Editing a nanobody against a glycosyl hydrolase family 65 protein

The target is a glycosyl hydrolase family 65 protein from Streptomycetaceae, possibly one domain of it: MAGAVDLLQRCYTGLEVRGDALWLDPHLPSALGRLELDLRYRGHWGLVIAVDRRTVTVSLSEDRQEPIRIRLRGTEATIRPGETRHFHL

The starting binder is a nanobody, numbered sequentially along its chain: QVQLQESGGGLVQPGGSLRLSCAASGTTEYIYNIGWYRQAPGKERELVASIIDDRLKLYAESVEGRFTISRDNVKNTLYLQMNSLKPEDTAMYYCRDNDRGSWGQGTQVTVSS

Here is the predicted structure of the unmutated complex.
Amino acid sequence: MAGAVDLLQRCYTGLEVRGDALWLDPHLPSALGRLELDLRYRGHWGLVIAVDRRTVTVSLSEDRQEPIRIRLRGTEATIRPGETRHFHL
Amino acid sequence: QVQLQESGGGLVQPGGSLRLSCAASGTTEYIYNIGWYRQAPGKERELVASIIDDRLKLYAESVEGRFTISRDNVKNTLYLQMNSLKPEDTAMYYCRDNDRGSWGQGTQVTVSS
């Protein structure tokens, strides 16, 4: 069960942890218009990724102590606790 | 044995809202993959939205931005909040336990002026 969710999220979001950054390369199947994922990263929950056809939204809970680095198809950004960031595809 | 009972359907005008419920009565087992499907007259049954492992939500293109799926594990109830309803949303709506392939009986949603 847990393994199936991991495969689906990686397949649709291109999610990969590489070095000190979280890499994303989203590809939604044509039947799907939106995916929302609550992700555990570095032992902590509170990272929410939403993907639709035009945007990726990354939200980081203000309960986090440290920013995270995101790399989306060549775009790099740092997301701070409590921040919601939008990336255009 | 699992029983899935949908409710909350009805007749509503375009632009209106409805909230569907699916109660999993008579069951104690966790349903890992559960979702909403719909079937309009003369059409194939199609996915509307699903929740997997309470972490991953998927939405069909046709309902993106208008429908929200949610789940209350204490009440063993799955919800579908349907906003900005359109005539093309008219269908019989079914709850499905995707782990076991079980269906509810359905609840009718009709969007018409």
């Amino acid at each position: 069960m847990a393994g199936a969710v991991d495969l689906l999220q990686r397949c649709y979001t291109g999610l990969e942890v590489r070095g000190d950054a979280l890499w994303l390369d989203p590809h939604l199947p044509s039947a799907l218009g939106r995916l929302e994922l609550d992700l555990r990263y570095r032992g902590h929950w509170g990272l929410v990724i939403a993907v639709d056809r035009r945007t990726v939204t990354v939200s980081l809970s203000e309960d986090r102590q440290e920013p995270i680095r995101i790399r989306l198809r060549g775009t790099e950004a740092t997301i701070r606790p409590g921040e919601t960031r939008h990336f255009h595809l | 044995q699992v029983q899935l009972q949908e409710s909350g359907g009805g007749l509503v005008q375009p632009g209106g809202s409805l909230r569907l419920s699916c109660a999993a009565s008579g069951t104690t087992e966790y349903i890992y993959n559960i979702g909403w499907y719909r079937q309009a007259p003369g059409k194939e049954r199609e996915l509307v939205a699903s929740i997997i492992d309470d972490r991953l939500k998927l939405y069909a293109e046709s309902v993106e931005g208008r429908f929200t799926i949610s789940r209350d594990n204490v009440k063993n109830t799955l919800y579908l909040q349907m906003n900005s309803l359109k005539p093309e949303d008219t269908a019989m709506y079914y709850c499905r336990d995707n782990d076991r392939g079980s269906w509810g009986q359905g609840t009718q949603v009709t969007v018409s002026s």

None of these binders has been made or tested; all structures and outcomes are computed.

Step 1. Does K57R damage the binder's interface with the target?

Result: No, it is predicted to benefit binding and becomes the incumbent, the best design so far. In the binder's CDR2 loop, K57 makes only a backbone hydrogen bond with target strand residue E36. Arginine keeps that bond, packs against E36 and forms salt bridges with both E36 and D38. Its longer reach and broad charged tip probably suit this acidic pair.

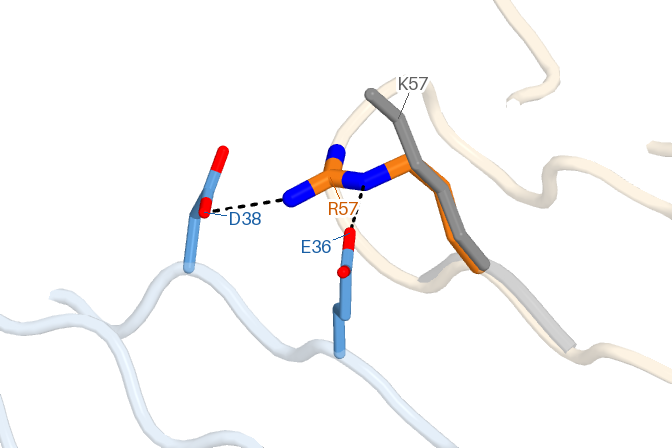
K57R beside target E36 and D38, with the old side chain gray, the new one orange and target residues blue. Here and below, any dashes link polar atoms that lie close in one sampled model; only those that persist from model to model count as bonds in the text.

Step 2. Is the R55T variant expected to bind less well than the incumbent?

Result: No, comparable binding is predicted, and the incumbent stays. Threonine gives up arginine's salt bridge with D6 and contact with V5 on the target's helix. It keeps the backbone bond to D38 and contact with W45, and adds packing against D38, which may compensate.

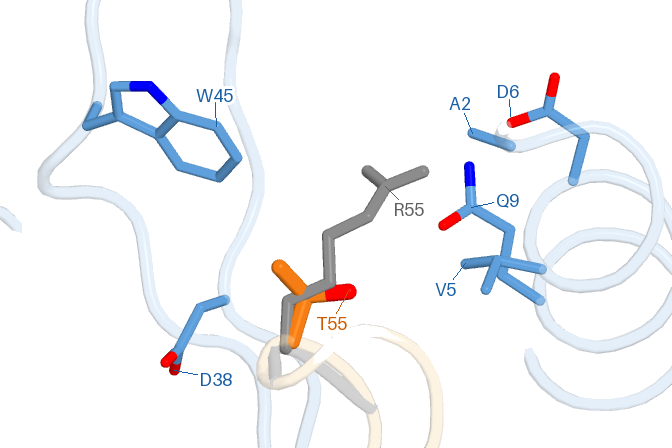
R55T with target V5, D6, D38 and W45.

Step 3. Does binding survive I52L+R55T+N98D intact?

Result: Yes, it is predicted to improve, and all three edits carry forward. Binder L52 meets target V5 as isoleucine did, T55 repeats its earlier trade, and CDR3 position 98 has no stable contact either way. Some packing against target V5, L8 and Y12 disappears elsewhere, so the contacts leave the gain unexplained. Since R55T alone is neutral, the other edits probably contribute.

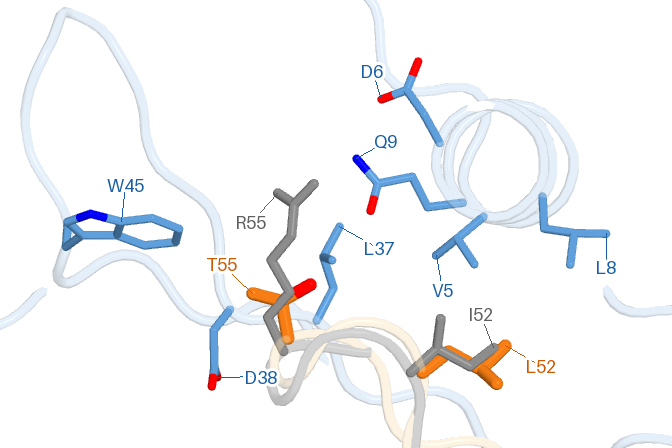
I52L and R55T near target V5, D6, D38 and W45.

Step 4. Is L52I+Y59L deleterious to binding?

Result: Yes, weaker binding is predicted. Binder I52 still touches target V5, and L59 preserves tyrosine's backbone bonds to G33 and R34 and its packing on R34. Binder L56 even gains contact with target L8. Side-chain shape may matter, but the contacts show no clear cause.

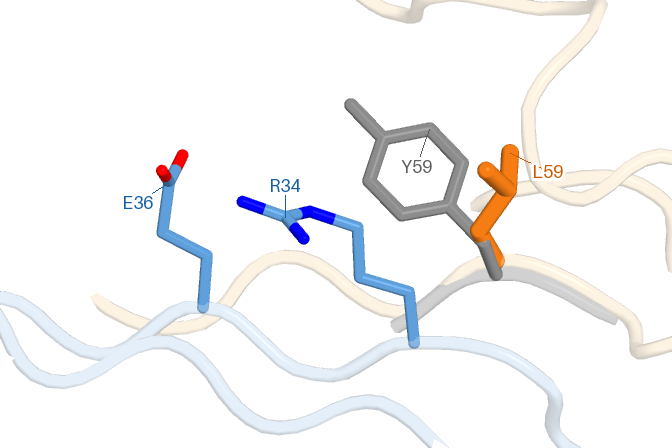
Y59L beside target R34 and E36.

Step 5. Does T55L+L56I harm the interface?

Result: Yes, modelled binding suffers. Binder L55 keeps the backbone bond to target D38 but no longer packs against it. I56 retains leucine's contacts with target L35 and L37 and reaches V5, which binder L52 lets go. Both replacements are hydrophobic, so the trouble may lie in their fit.

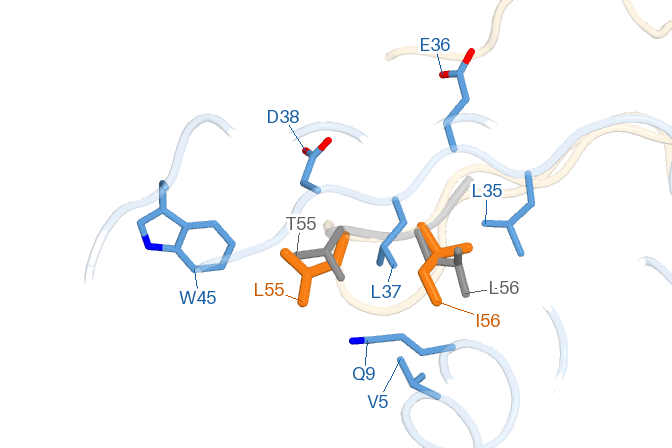
T55L and L56I with target V5, L35, L37, D38 and W45.

Step 6. Is weaker binding predicted for L56F+R57E+Y59S?

Result: Yes, far weaker binding is predicted, and the binder cannot be placed reliably. Glutamate would face target E36 and D38 with like charge, phenylalanine might crowd L35 and L37, and serine offers little to cover R34. Any of these could contribute.

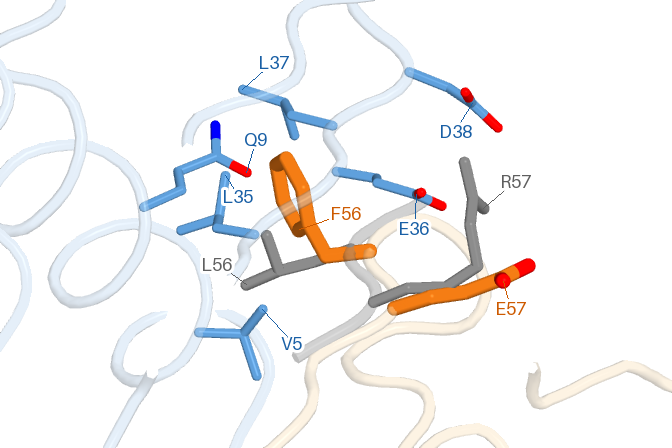
L56F and R57E laid onto the incumbent's pose, near target L35, E36, L37 and D38.

Step 7. Does binding come through T55S+L56A+D98N intact?

Result: No, predicted binding weakens greatly. Serine keeps the backbone bond but loses packing against target D38 and W45. Alanine touches V5 in place of L35 and L37, while binder position 98 still makes no lasting contact. Shrinking two neighboring side chains probably leaves the interface underfilled.

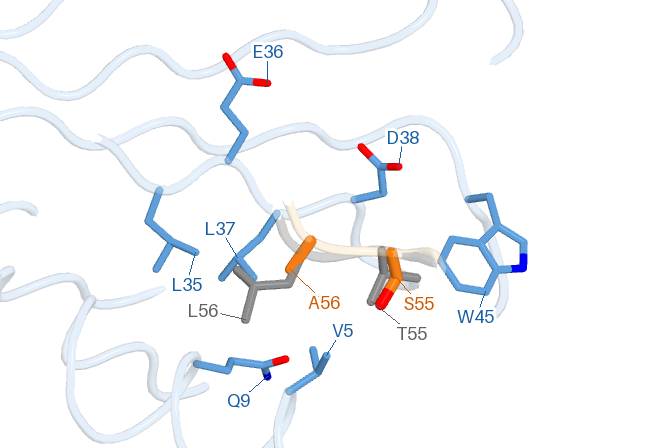
T55S and L56A with target V5, L35, L37, D38 and W45.

Step 8. Is Y59D detrimental to binding?

Result: Yes, binding is expected to weaken. Aspartate retains the backbone bonds and contact with target R34, but forms no salt bridge with it. Binder framework residues E61 and E64 lose packing against target R53, G33 and R34. A small acid near target E36 seems a poor substitute for an aromatic ring.

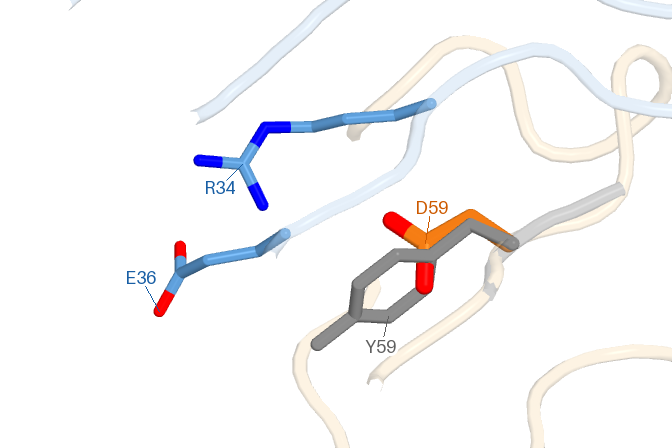
Y59D beside target R34 and E36.

Step 9. Does L56V+R57D damage the interface?

Result: Yes, binding is predicted to suffer badly, and no dependable pose emerges. Valine has less reach toward target L35 and L37, and aspartate replaces the salt-bridging arginine with a charge that should repel E36 and D38. Their separate effects are unknown.

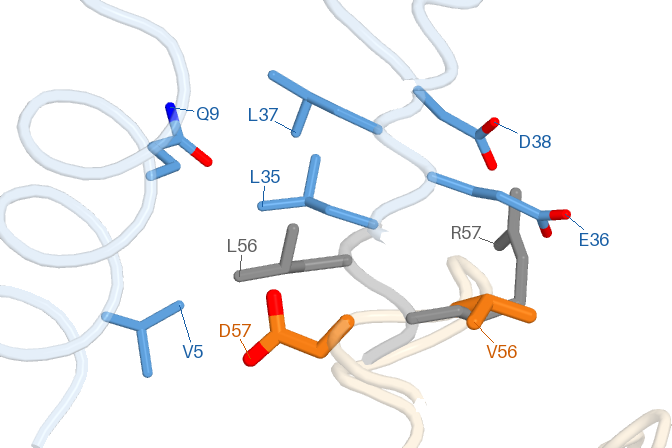
L56V and R57D laid onto the incumbent's pose, near target L35, E36, L37 and D38.

Step 10. Is L52M+D53F+L58N expected to bind less well than the incumbent?

Result: Yes, much weaker binding is predicted. Binder M52 shifts from target V5 to L8, and F53 adds M1 and L8 to its V5 contact. However, polar N58 keeps only L32 of leucine's two partners, losing L35, and binder E61 loses its backbone bond to target A31. Extra helix contacts apparently cannot offset these losses.

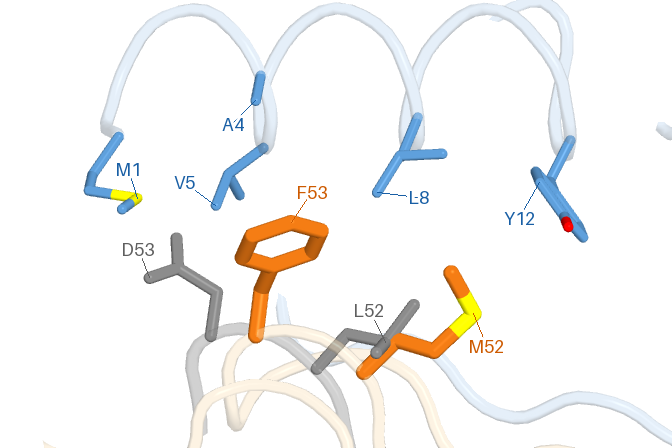
L52M and D53F near target M1, V5 and L8.

Step 11. Does binding survive R57G intact?

Result: No, it weakens sharply in the prediction. Glycine keeps the backbone bond to target E36 but loses the packing and both salt bridges. This single edit points to the arginine side chain as a major contributor, though added backbone flexibility may also hurt.

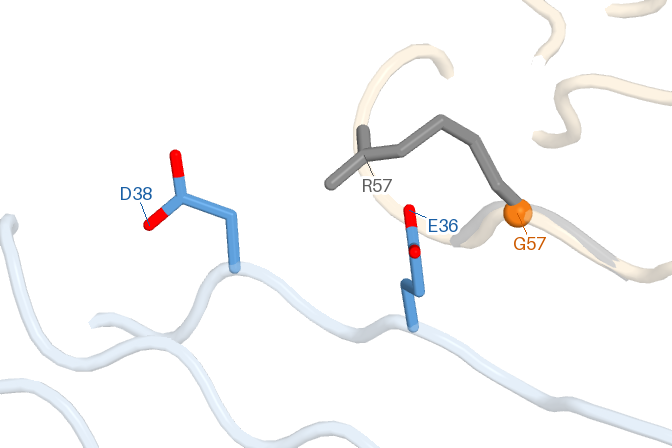
R57G beside target E36 and D38.

Step 12. Is D53N+Y59F deleterious to binding?

Result: No, it is predicted to be advantageous, and this variant becomes the incumbent. Binder N53 keeps aspartate's contact with target V5 without the charge. F59 keeps the backbone bonds and packing on R34, and now also lies against E36. Removing a charge beside a hydrophobic residue could help, as could the ring's fit; neither edit can be credited alone.

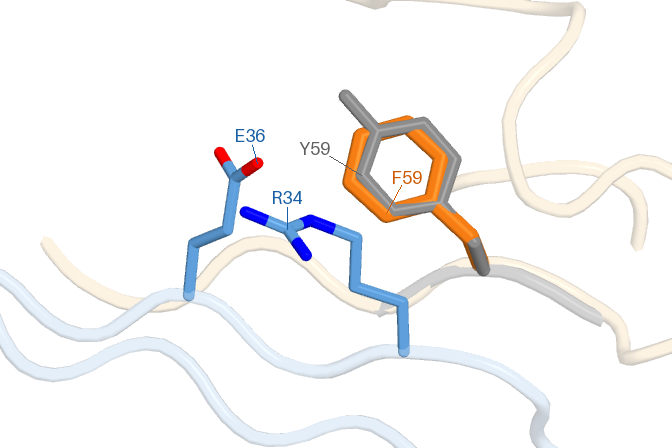
Y59F beside target R34 and E36.

Step 13. Does R57Q+D99L harm the interface?

Result: Yes, computed binding suffers. Neutral glutamine retains only the backbone bond to target E36, and binder T55 and F59 lose packing on D38 and E36, respectively. In CDR3, L99 packs against target M1, which aspartate only grazes. That seems too little to repay the lost salt bridges.

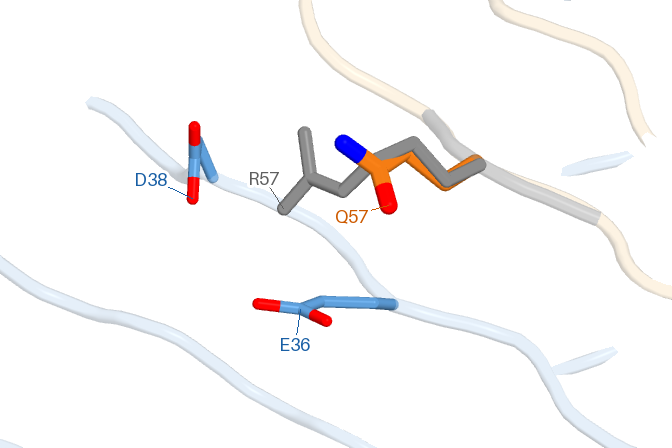
R57Q beside target E36 and D38.

Step 14. Is weaker binding expected from L58W?

Result: Yes, far weaker binding is expected. Leucine sits against target L32 and L35; tryptophan keeps L32 but exchanges L35 for L8, and binder N53 loses target V5. The large ring is probably too bulky to settle against the strand.

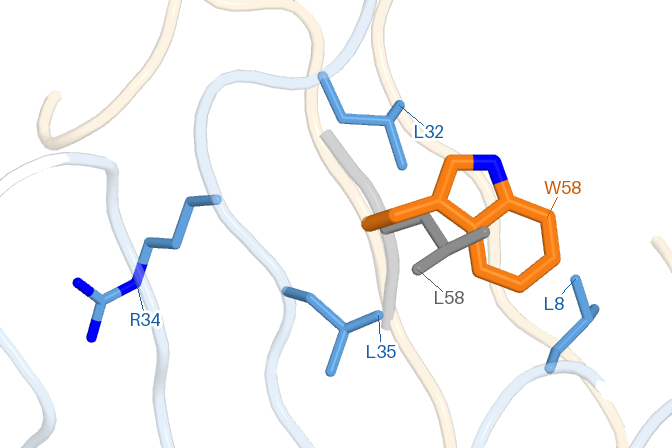
L58W among target L8, L32 and L35.

Step 15. Does binding come through L52I+D99N intact?

Result: No, modelled binding weakens. Binder I52 still contacts target V5, N99 loses a faint touch on M1, and binder L58 gains target Y12. These small shifts explain little, although step 4 also contains L52I and also falls short.

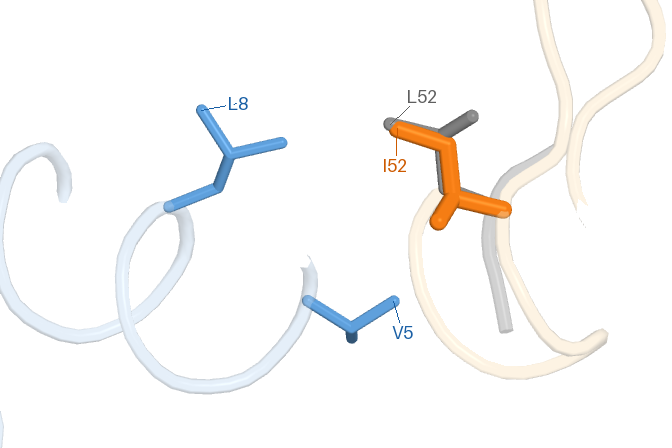
L52I near target V5 and L8.

Step 16. Is L56A+L58I+D99Y detrimental to binding?

Result: Yes, it is predicted to be. Binder L56 packs against target Q9, L35 and L37, whereas alanine merely brushes its surroundings. I58 keeps target L32 but loses L35, and Y99 finds no stable partner. Thinner hydrophobic packing is the likely cost.

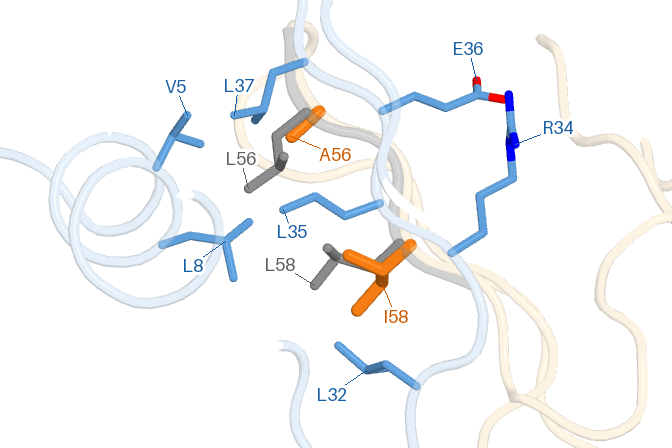
L56A and L58I near target L32, L35 and L37.

Step 17. Does D99N damage the interface?

Result: No, binding is predicted to hold, and the incumbent stays. Asparagine rests against target M1 more than aspartate does, with no clear benefit. This suggests that the loss in step 15 comes mainly from L52I.

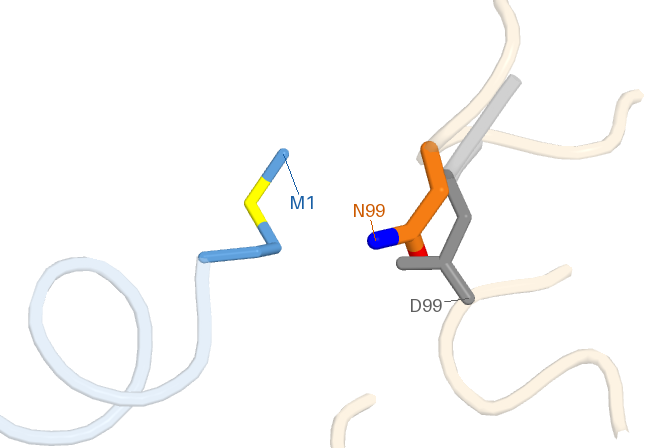
D99N beside target M1.

Step 18. Is L56Y+L58Y+F59L predicted to bind less well than the incumbent?

Result: Yes, much weaker binding is expected, with no trustworthy pose. Two tyrosines bring bulk and hydroxyl groups where leucines meet target L32, L35 and L37, while the ring over R34 and E36 disappears. Crowding is a plausible but unconfirmed cause.

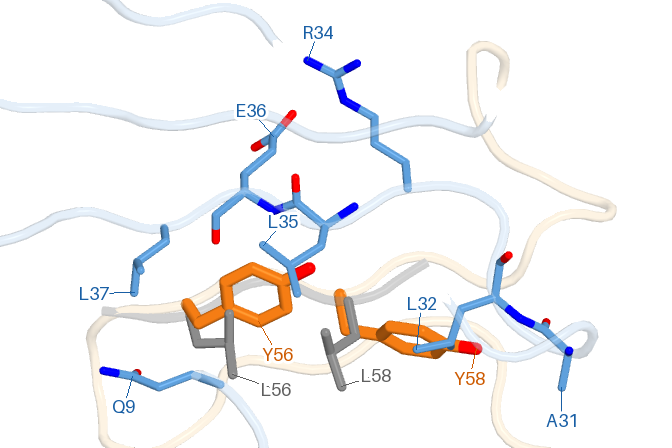
L56Y and L58Y laid onto the incumbent's pose, near target L32, L35 and L37.

The best design is the incumbent from step 12, carrying I52L+D53N+R55T+K57R+Y59F+N98D. It is predicted to bind far better than the starting nanobody, with a confidently modelled interface: QVQLQESGGGLVQPGGSLRLSCAASGTTEYIYNIGWYRQAPGKERELVASILNDTLRLFAESVEGRFTISRDNVKNTLYLQMNSLKPEDTAMYYCRDDDRGSWGQGTQVTVSS

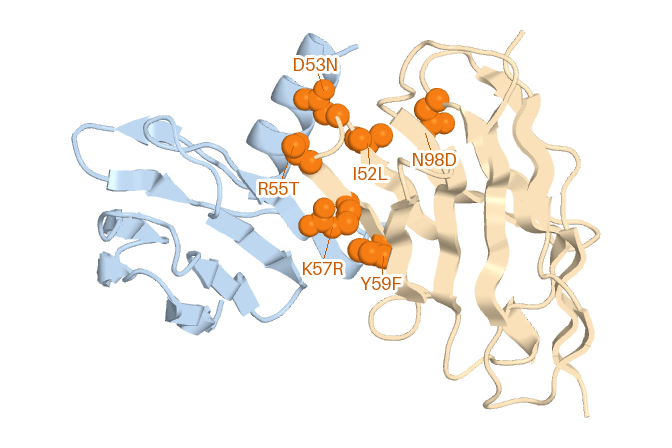
The final complex, with the target pale blue, the binder pale orange and side chains that differ from the start as orange spheres.

The predictions favor a CDR2 that runs along the target's G33 to D38 strand, hydrogen bonding through the backbone at binder positions 55, 57 and 59, with framework E61 adding a bond to target A31. They favor arginine at 57 for target E36 and D38, leucine at 56 and 58 for the hydrophobic L32, L35 and L37, and an aromatic ring at 59 over R34 and E36.

Against target V5, leucine appears preferable to isoleucine at binder position 52. Asparagine at 53 and threonine at 55 belong to the best combination, though neither shows a gain on its own, and CDR3 makes little contact. The predictions argue against removing or reversing the charge at 57, placing an acid at 59, and shrinking, enlarging or reshaping the leucines at 56 and 58, although position 56 is only ever changed alongside other edits.